# Nanobody substitutions against a Lentzea pyridoxamine 5'-phosphate oxidase family protein

Target, a pyridoxamine 5'-phosphate oxidase family protein from Lentzea: MPLTREECLGLLRSVRVGRIIFTQHALPAVRPVPYRVDDGALIVRLPDDVPVYAAHDTVVAFEADDVSQDVACSWTVTVVGHAVEHPDPDQPGRWLLIPVEMVSGRRILEPCTYSE

Starting nanobody (VHH), numbered sequentially along the chain: EVQLLESGGGLVQPGGSLRLSCAASGRTSDILDMAWFRQAPGKERELVSEIDEDGSTDYADSVKGRFTISRDNSKNTLYLQMNSLKPEDTAVYYCNALGEEGGGLSNYWGQGTLVTVSS

Modelled complex:
């Protein structure tokens, strides 16, 4: 059940943690990261042991999901974009900006009947 | 593991105020950032405000100047002061905590507290 871009963006705003997929030492790496959505982009906080240069100026993927107690409302959203360092004067080198250049998502089962 | 329990919701007239609390228990030393989310009927859950472990705050545009997030780390309690309430603020408000456990990141959610703004 494919979702529209706006539905994907709405779902991305509903959770706080996703997974960034990038290339490290010529191999795919996957790390859970906190993030937020800002003006059509993801602002991602990199783990302490991942320097920003590992993903700066590269194409990365990002995935978020929510597996709720009501499986019918579970979803997954994937983003692909050209990532760049997001400058933060208080925490330089810790944030990555991923423009939502490509986004796709789906609900896992039937249309969600919201109960909570 | 961390448990979150919200309180302070209720019925209030437009222009009124409420203060929400969220008590954290369990392995609270693992908590990094805390936040309030809300979900209005028929809408997706949305971030209202967040506060990191250093006390830095951020707010959704729709609540800036009206809502104030704070936390008391000695009591492991998150607060949301909501002033100048509007009918649009009607929602179930959820406490969220971001924690580090077992080499990974975990989200913890409360069960929510209902805020109704109507005459």
């Amino acid at each position: 059940m494919p979702l529209t871009r706006e539905e994907c963006l709405g779902l991305l705003r509903s959770v706080r943690v996703g997974r960034i997929i990038f290339t490290q030492h010529a191999l795919p790496a996957v790390r859970p990261v906190p993030y937020r959505v800002d003006d059509g982009a993801l602002i991602v906080r990199l783990p302490d042991d991942v320097p920003v240069y590992a993903a700066h100026d590269t194409v990365v993927a990002f995935e978020a999901d929510d597996v709720s107690q009501d499986v019918a409302c579970s979803w997954t959203v994937t983003v692909v974009g050209h990532a760049v360092e997001h400058p933060d004067p208080d925490q330089p080198g810790r944030w990555l900006l991923i423009p939502v250049e490509m986004v796709s998502g789906r609900r896992i089962l039937e249309p969600c009947t919201y109960s909570e | 593991e961390v448990q979150l329990l919200e309180s302070g919701g209720g019925l209030v007239q437009p222009g009124g105020s409420l203060r929400l609390s969220c008590a954290a228990s369990g392995r609270t030393s693992d908590i990094l950032d805390m936040a309030w989310f809300r979900q209005a009927p028929g809408k997706e859950r949305e971030l209202v405000s967040e506060i990191d472990e250093d006390g830095s705050t951020d707010y959704a545009d729709s609540v800036k100047g009206r809502f104030t997030i704070s936390r008391d780390n000695s009591k492991n309690t998150l607060y949301l002061q909501m002033n100048s309430l509007k009918p649009e603020d009607t929602a179930v408000y959820y406490c969220n905590a971001l924690g580090e456990e077992g080499g990974g990141l975990s989200n913890y959610w409360g069960q929510g507290t209902l805020v109704t703004v109507s005459s």

No experiment stands behind these structures or binding outcomes; all are computed predictions.

## 1. A35E

The predicted consequence of A35E for complex formation was a loss. Binder A35, in CDR1, had only grazed target R16, and the variant could not be placed reliably on the target. Glutamate can pair with arginine, but this site may have lacked room for it. The starting design remained the current lead.

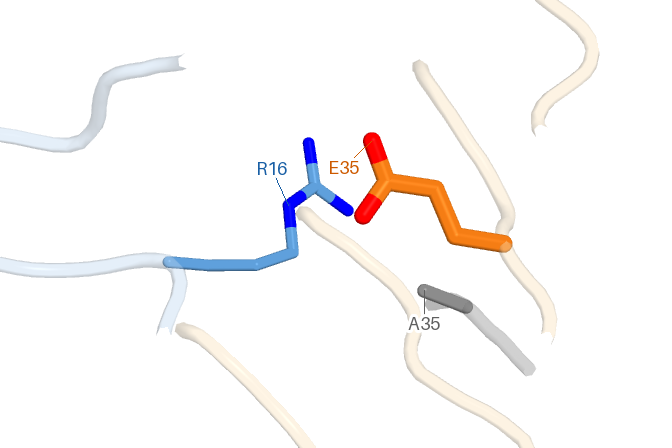
A35E beside target R16, with the old side chain in gray, the new one in orange and the target in blue. Dashes in these pictures mark polar contacts in a single prediction; the text counts only contacts that most of the models share.

## 2. L98P

The predicted effect of L98P was weaker binding. In the current lead, this CDR3 leucine rested against target P34; with proline, no dependable pose emerged. Proline shortens the hydrophobic side chain and constrains the backbone, and either could have hurt. The substitution was dropped.

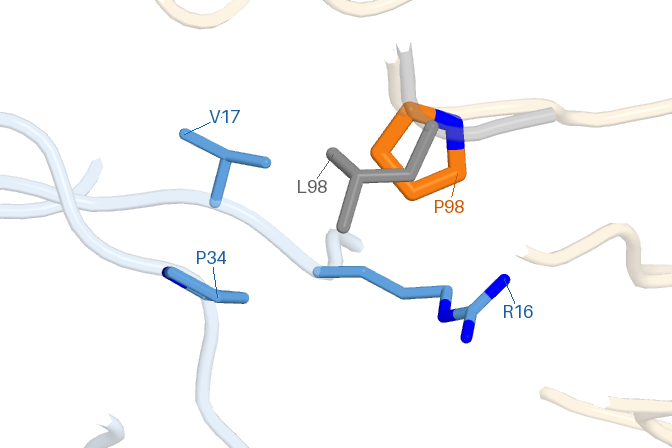
L98P with target R16, V17 and P34.

## 3. A35Y and N96E

With A35Y and N96E, the predicted affinity fell. Binder N96 had hydrogen-bonded to target R16 and packed against it, with A35 just within reach. The variant had no well-defined binding mode and was discarded. Crowding around that arginine was a plausible cause, though neither substitution could be blamed individually.

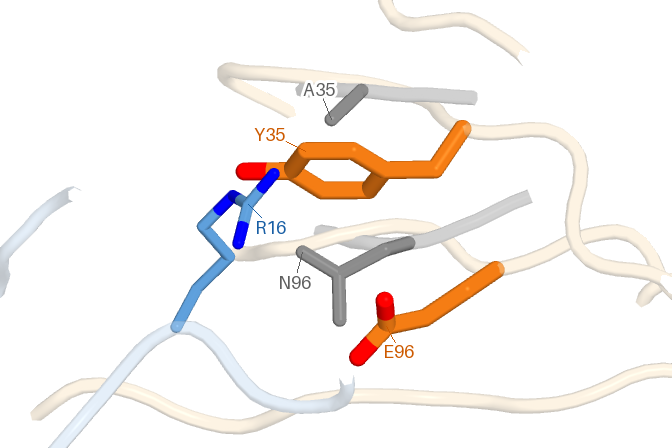
A35Y and N96E around target R16.

## 4. D58E and L105R

D58E and L105R, applied together, yielded a looser binder in the prediction. Binder D58 had only brushed target R36, whereas L105 had lain against target V33 and P34. The new contacts were uncertain, but a charged arginine probably suited that nonpolar patch less than leucine did. Neither substitution was kept.

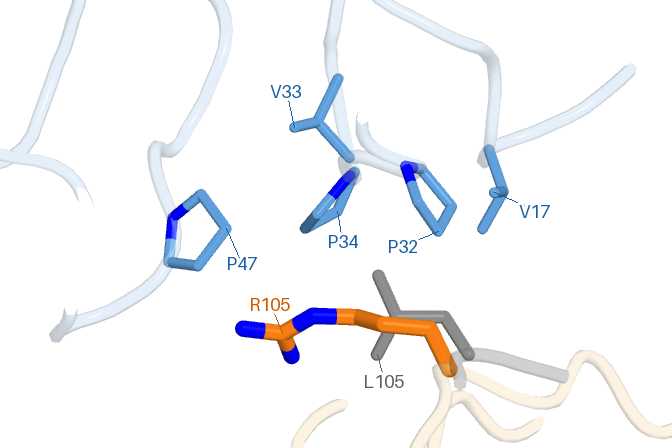
L105R with target V17, P32, V33, P34 and P47.

## 5. D33F and D58Y

With D33F and D58Y, the binder was predicted to hold the target more avidly. Position 33, in CDR1, exchanged a salt bridge with target R16 for packing against target R45. In CDR2, Y58 packed against target R36, which the aspartate had scarcely reached. Aromatic rings can lie along arginine side chains, which may explain the pair's benefit.

The framework contacts also shifted. Binder E44, R45 and L47 gained packing against target G10, S14 and R36, respectively. Binder Q39 left target Y114, and the salt bridges from binder E44 to target R107 and from binder R45 to target D66 disappeared. This variant became the current lead.

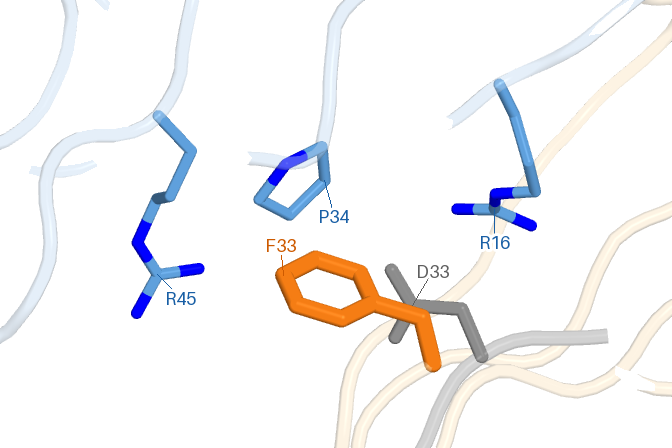
D33F with target R16, P34 and R45.

## 6. L98G and L105R

For L98G with L105R, the computed consequence was a large loss in binding. Binder L98 had covered target V17 and P34, and L105 had covered target P32 and V33. Without these leucines, no trustworthy pose was found, suggesting that CDR3 had lost its hydrophobic anchor. The current lead stood.

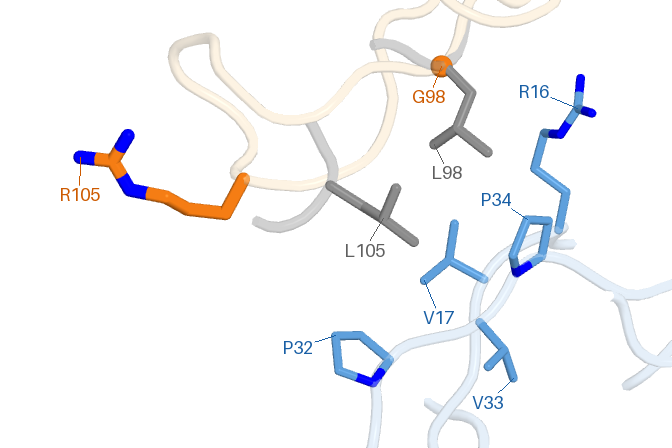
L98G and L105R, with the variant laid onto the earlier design's pose, near target R16, V17, P32, V33 and P34.

## 7. S56G and G103E

The expected effect of S56G and G103E was stronger binding. Binder position 56 stayed in marginal contact with target Q91 and now also skimmed P92, while position 103 had no stable contact before or after.

Elsewhere, binder E50 gained a salt bridge with target R36 and packing against Q91, although binder D61 came close to the like-charged target D38. Glycine may have let CDR2 settle closer, but its effect was not isolated. Both substitutions entered the current lead.

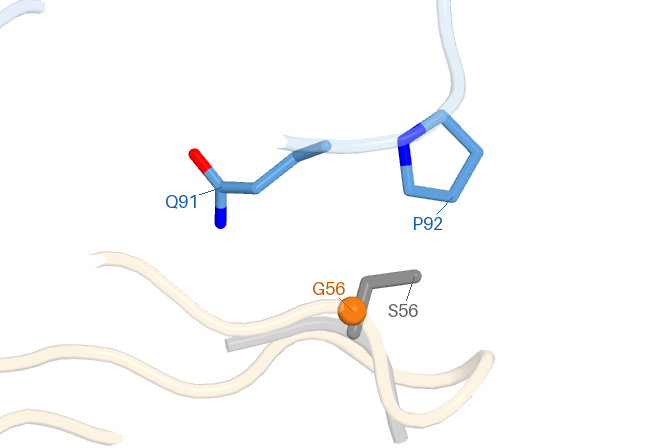
S56G near target Q91 and P92.

## 8. L98Q

With L98Q, the modelled affinity fell sharply. Binder L98 had sat against target R16, V17 and P34, and the glutamine variant could not be positioned with any certainty. Because glutamine is similar in size but polar, this single substitution pointed to a need for hydrophobic character here. Leucine was retained.

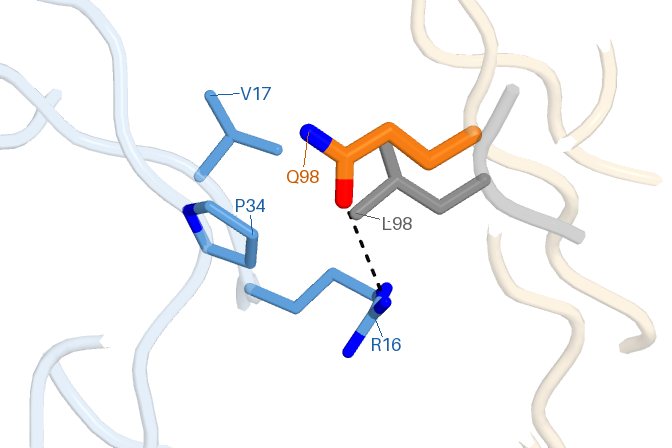
L98Q with target R16, V17 and P34.

## 9. L32I and N107D

Applying L32I and N107D yielded a binder predicted to be tighter. Binder I32 lightly touched target R45, where leucine had made no lasting contact, and position 107 remained at the fringe of target R16.

Binder E103 gained packing and a salt bridge with target R31 while approaching the like-charged target D49, and binder L98 lost its packing against target V17. A negative charge near target R16 or a shift in CDR3 could have helped. The pair was carried forward.

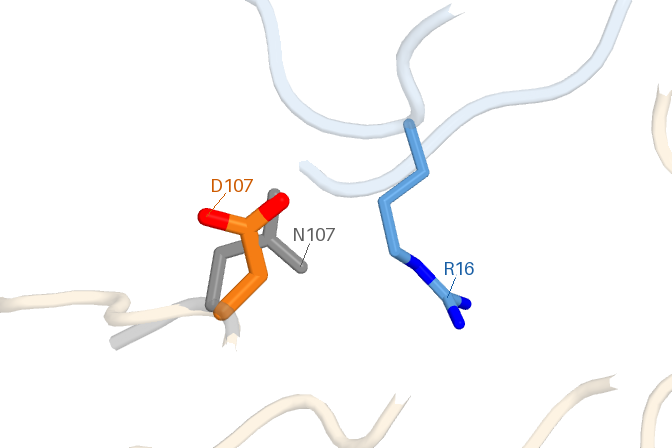
N107D beside target R16.

## 10. G104D

With G104D, the binder was expected to bind about as before. Neither glycine nor aspartate at this CDR3 position made a persistent target contact, so the added charge apparently had little to act on. The current lead kept G104.

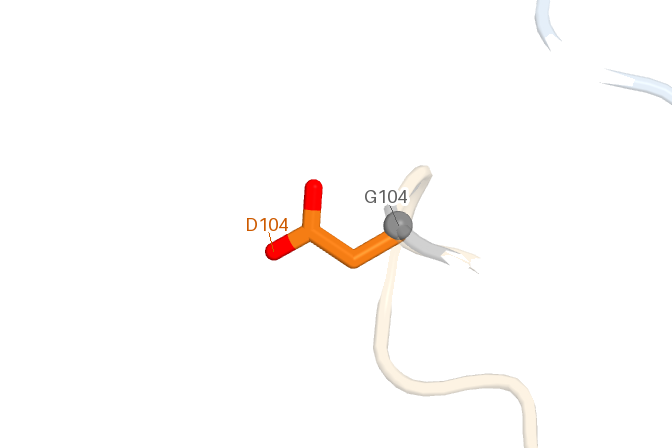
G104D, with no target residue close enough to be drawn.

## 11. T57G

T57G brought a predicted loss in complex formation. Both threonine and glycine at this CDR2 position only skirted target D90 and Q91, so the contacts did not explain the result. Threonine favors extended backbone conformations and may have steadied the binder locally. It stayed in the current lead.

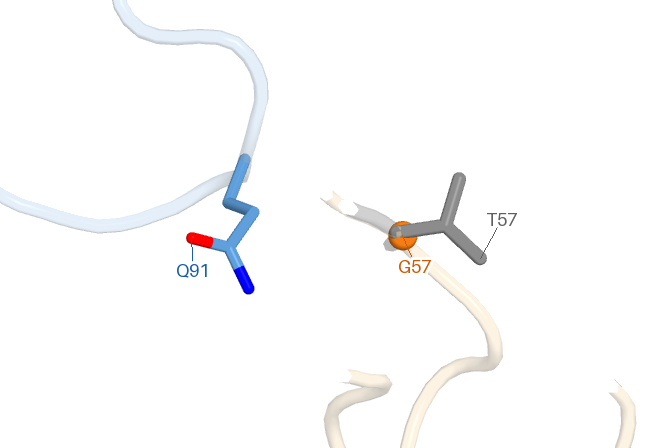
T57G near target Q91.

## 12. T57S and L98S

The computed effect of T57S and L98S was much weaker binding. Binder position 57 kept its faint contact with target D90 and Q91. At position 98, packing against target R16 and P34 gave way to glancing contact with target R16 and V17.

Binder D52 lost its packing against target P92, and binder E103 its packing and salt bridge with target R31. New packing of binder F37 against target V15 and binder D107 against target V17 did not compensate. The result fitted the earlier losses on replacing L98, though T57S may have contributed. Both were dropped.

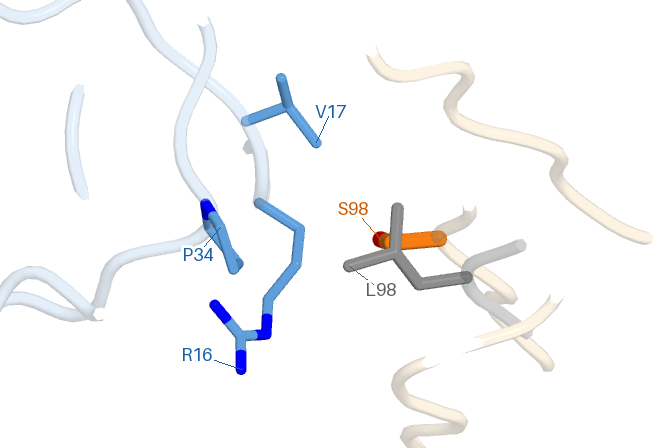
L98S with target R16, V17 and P34.

## 13. F33L and L105R

With F33L and L105R, the computed affinity dropped steeply. Binder F33 had packed against target R16, R45 and W95, whereas leucine packed only against target P34. Binder L105 had covered target V17, P32 and V33; arginine instead sat near target R19, a like charge.

Packing also disappeared between binder D52, L98 and E103 and target P92, R16 and R31, respectively. Reduced packing and charge repulsion probably both mattered, and the current lead was unchanged.

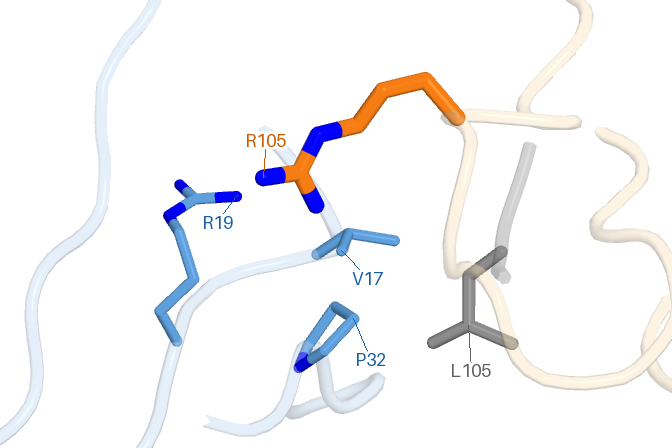
L105R, with the old binder laid onto the new pose, near target V17, R19 and P32.

## 14. E101R

E101R yielded a binder predicted to be roughly equivalent to the current lead. This CDR3 position had no regular target partner with either charge, which probably explained its tolerance. Binder Y58 gained packing against target Q91, while binder D52 lost it against target P92. The substitution was not adopted.

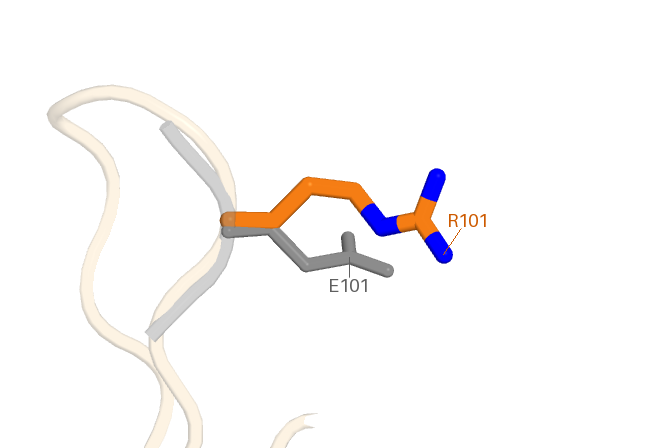
E101R, with no target residue near enough to show.

## 15. G99T

With G99T, the binder was modelled as binding more avidly. Neither residue engaged the target consistently, so the contacts offered no explanation. Threonine may have restricted the CDR3 backbone next to binder L98, helping to hold that leucine in place. This variant became the current lead.

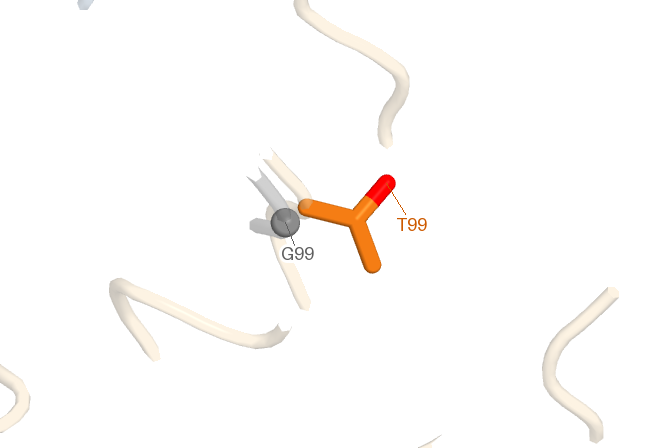
G99T, with no target residue within drawing distance.

## 16. G56T and E103Y

The predicted consequence of G56T with E103Y was a loss in binding. In the current lead, binder E103 lay near the like-charged target D49 and no longer showed its salt bridge with target R31. Tyrosine packed against both residues and hydrogen-bonded to D49, which looked favorable locally.

However, binder position 56 lost its light touch on target P92, and binder E50 lost its hydrogen bond and packing with target Q91. A disturbed CDR2 may have outweighed the tyrosine's new contacts, though the two effects were not separated. Neither substitution was kept.

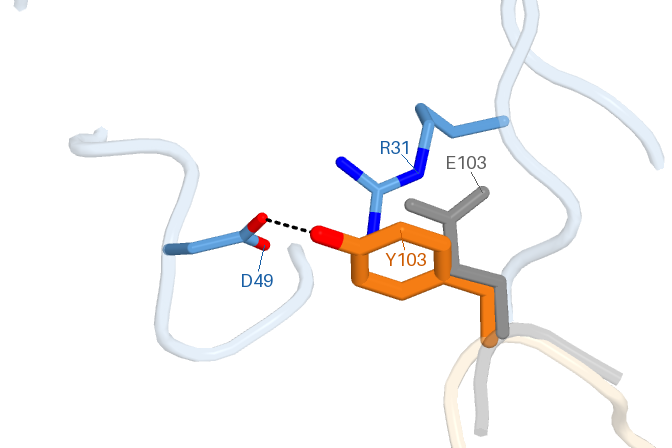
E103Y with target R31 and D49.

## 17. L98I

The predicted effect of L98I was weaker binding. Isoleucine still packed against target R16 but exchanged target P34 for V17, and binder W109 gained packing against target R16. Since the side chain kept its size and hydrophobicity, leucine's shape and its reach toward target P34 seemed to matter too. The current lead kept L98.

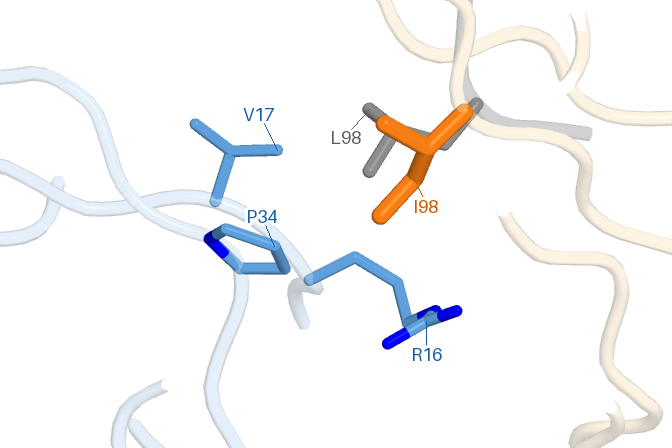
L98I with target R16, V17 and P34.

## 18. E50D and N96R

With E50D and N96R, the predicted affinity fell a long way. Binder E50 had formed salt bridges with target R16 and R36, and had hydrogen-bonded to and packed against target Q91. Binder N96 had held target R16 through a hydrogen bond and packing.

The variant gave no reliable complex and was discarded. Aspartate may have been too short to replace glutamate, and arginine at position 96 could have crowded and repelled target R16.

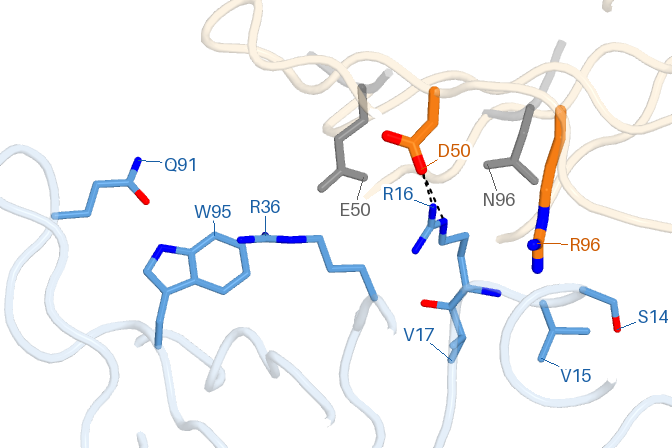
E50D and N96R with nearby target residues, including R16, R36, Q91 and W95.

## The final design

The best design was variant 15, which carried L32I, D33F, S56G, D58Y, G99T, G103E and N107D. It was predicted to bind far better than the starting nanobody, and its interface was modelled with confidence.

Final sequence: EVQLLESGGGLVQPGGSLRLSCAASGRTSDIIFMAWFRQAPGKERELVSEIDEDGGTYYADSVKGRFTISRDNSKNTLYLQMNSLKPEDTAVYYCNALTEEGEGLSDYWGQGTLVTVSS

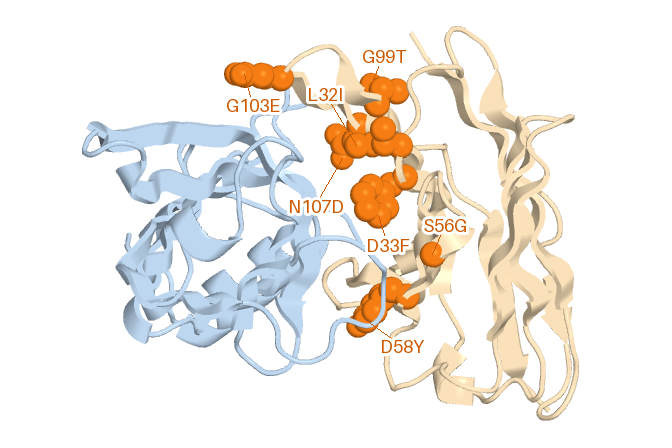
The whole final complex, with the target in pale blue, the binder in pale orange and the side chains that differ from the start as orange spheres.

## What this target wants from a binder

The predictions favored a binder that surrounded target R16 and R36. Glutamate at binder position 50 bridged both and hydrogen-bonded to target Q91. Asparagine at position 96 hydrogen-bonded to target R16, with binder F37, L98 and D107 packed around that arginine. Aromatic residues at binder positions 33 and 58 were favored as a pair: F33 against target P34, R45 and W95, and Y58 against target R36, D90 and Q91.

The nonpolar patch of target V17, P32, V33 and P34 was best served by leucines at binder positions 98 and 105. Every variant replacing L98 lowered predicted binding, even with isoleucine. So did every variant containing L105R, although that substitution was never tried alone.

Away from the main contacts, the predictions favored threonine over glycine at binder positions 57 and 99 and, less certainly, glycine at 56. The charge changes at 101 and 104 made little difference. The predictions argued against enlarging binder A35, disturbing the E50 and N96 arrangement around target R16, or replacing the CDR3 leucines with small, polar or charged residues.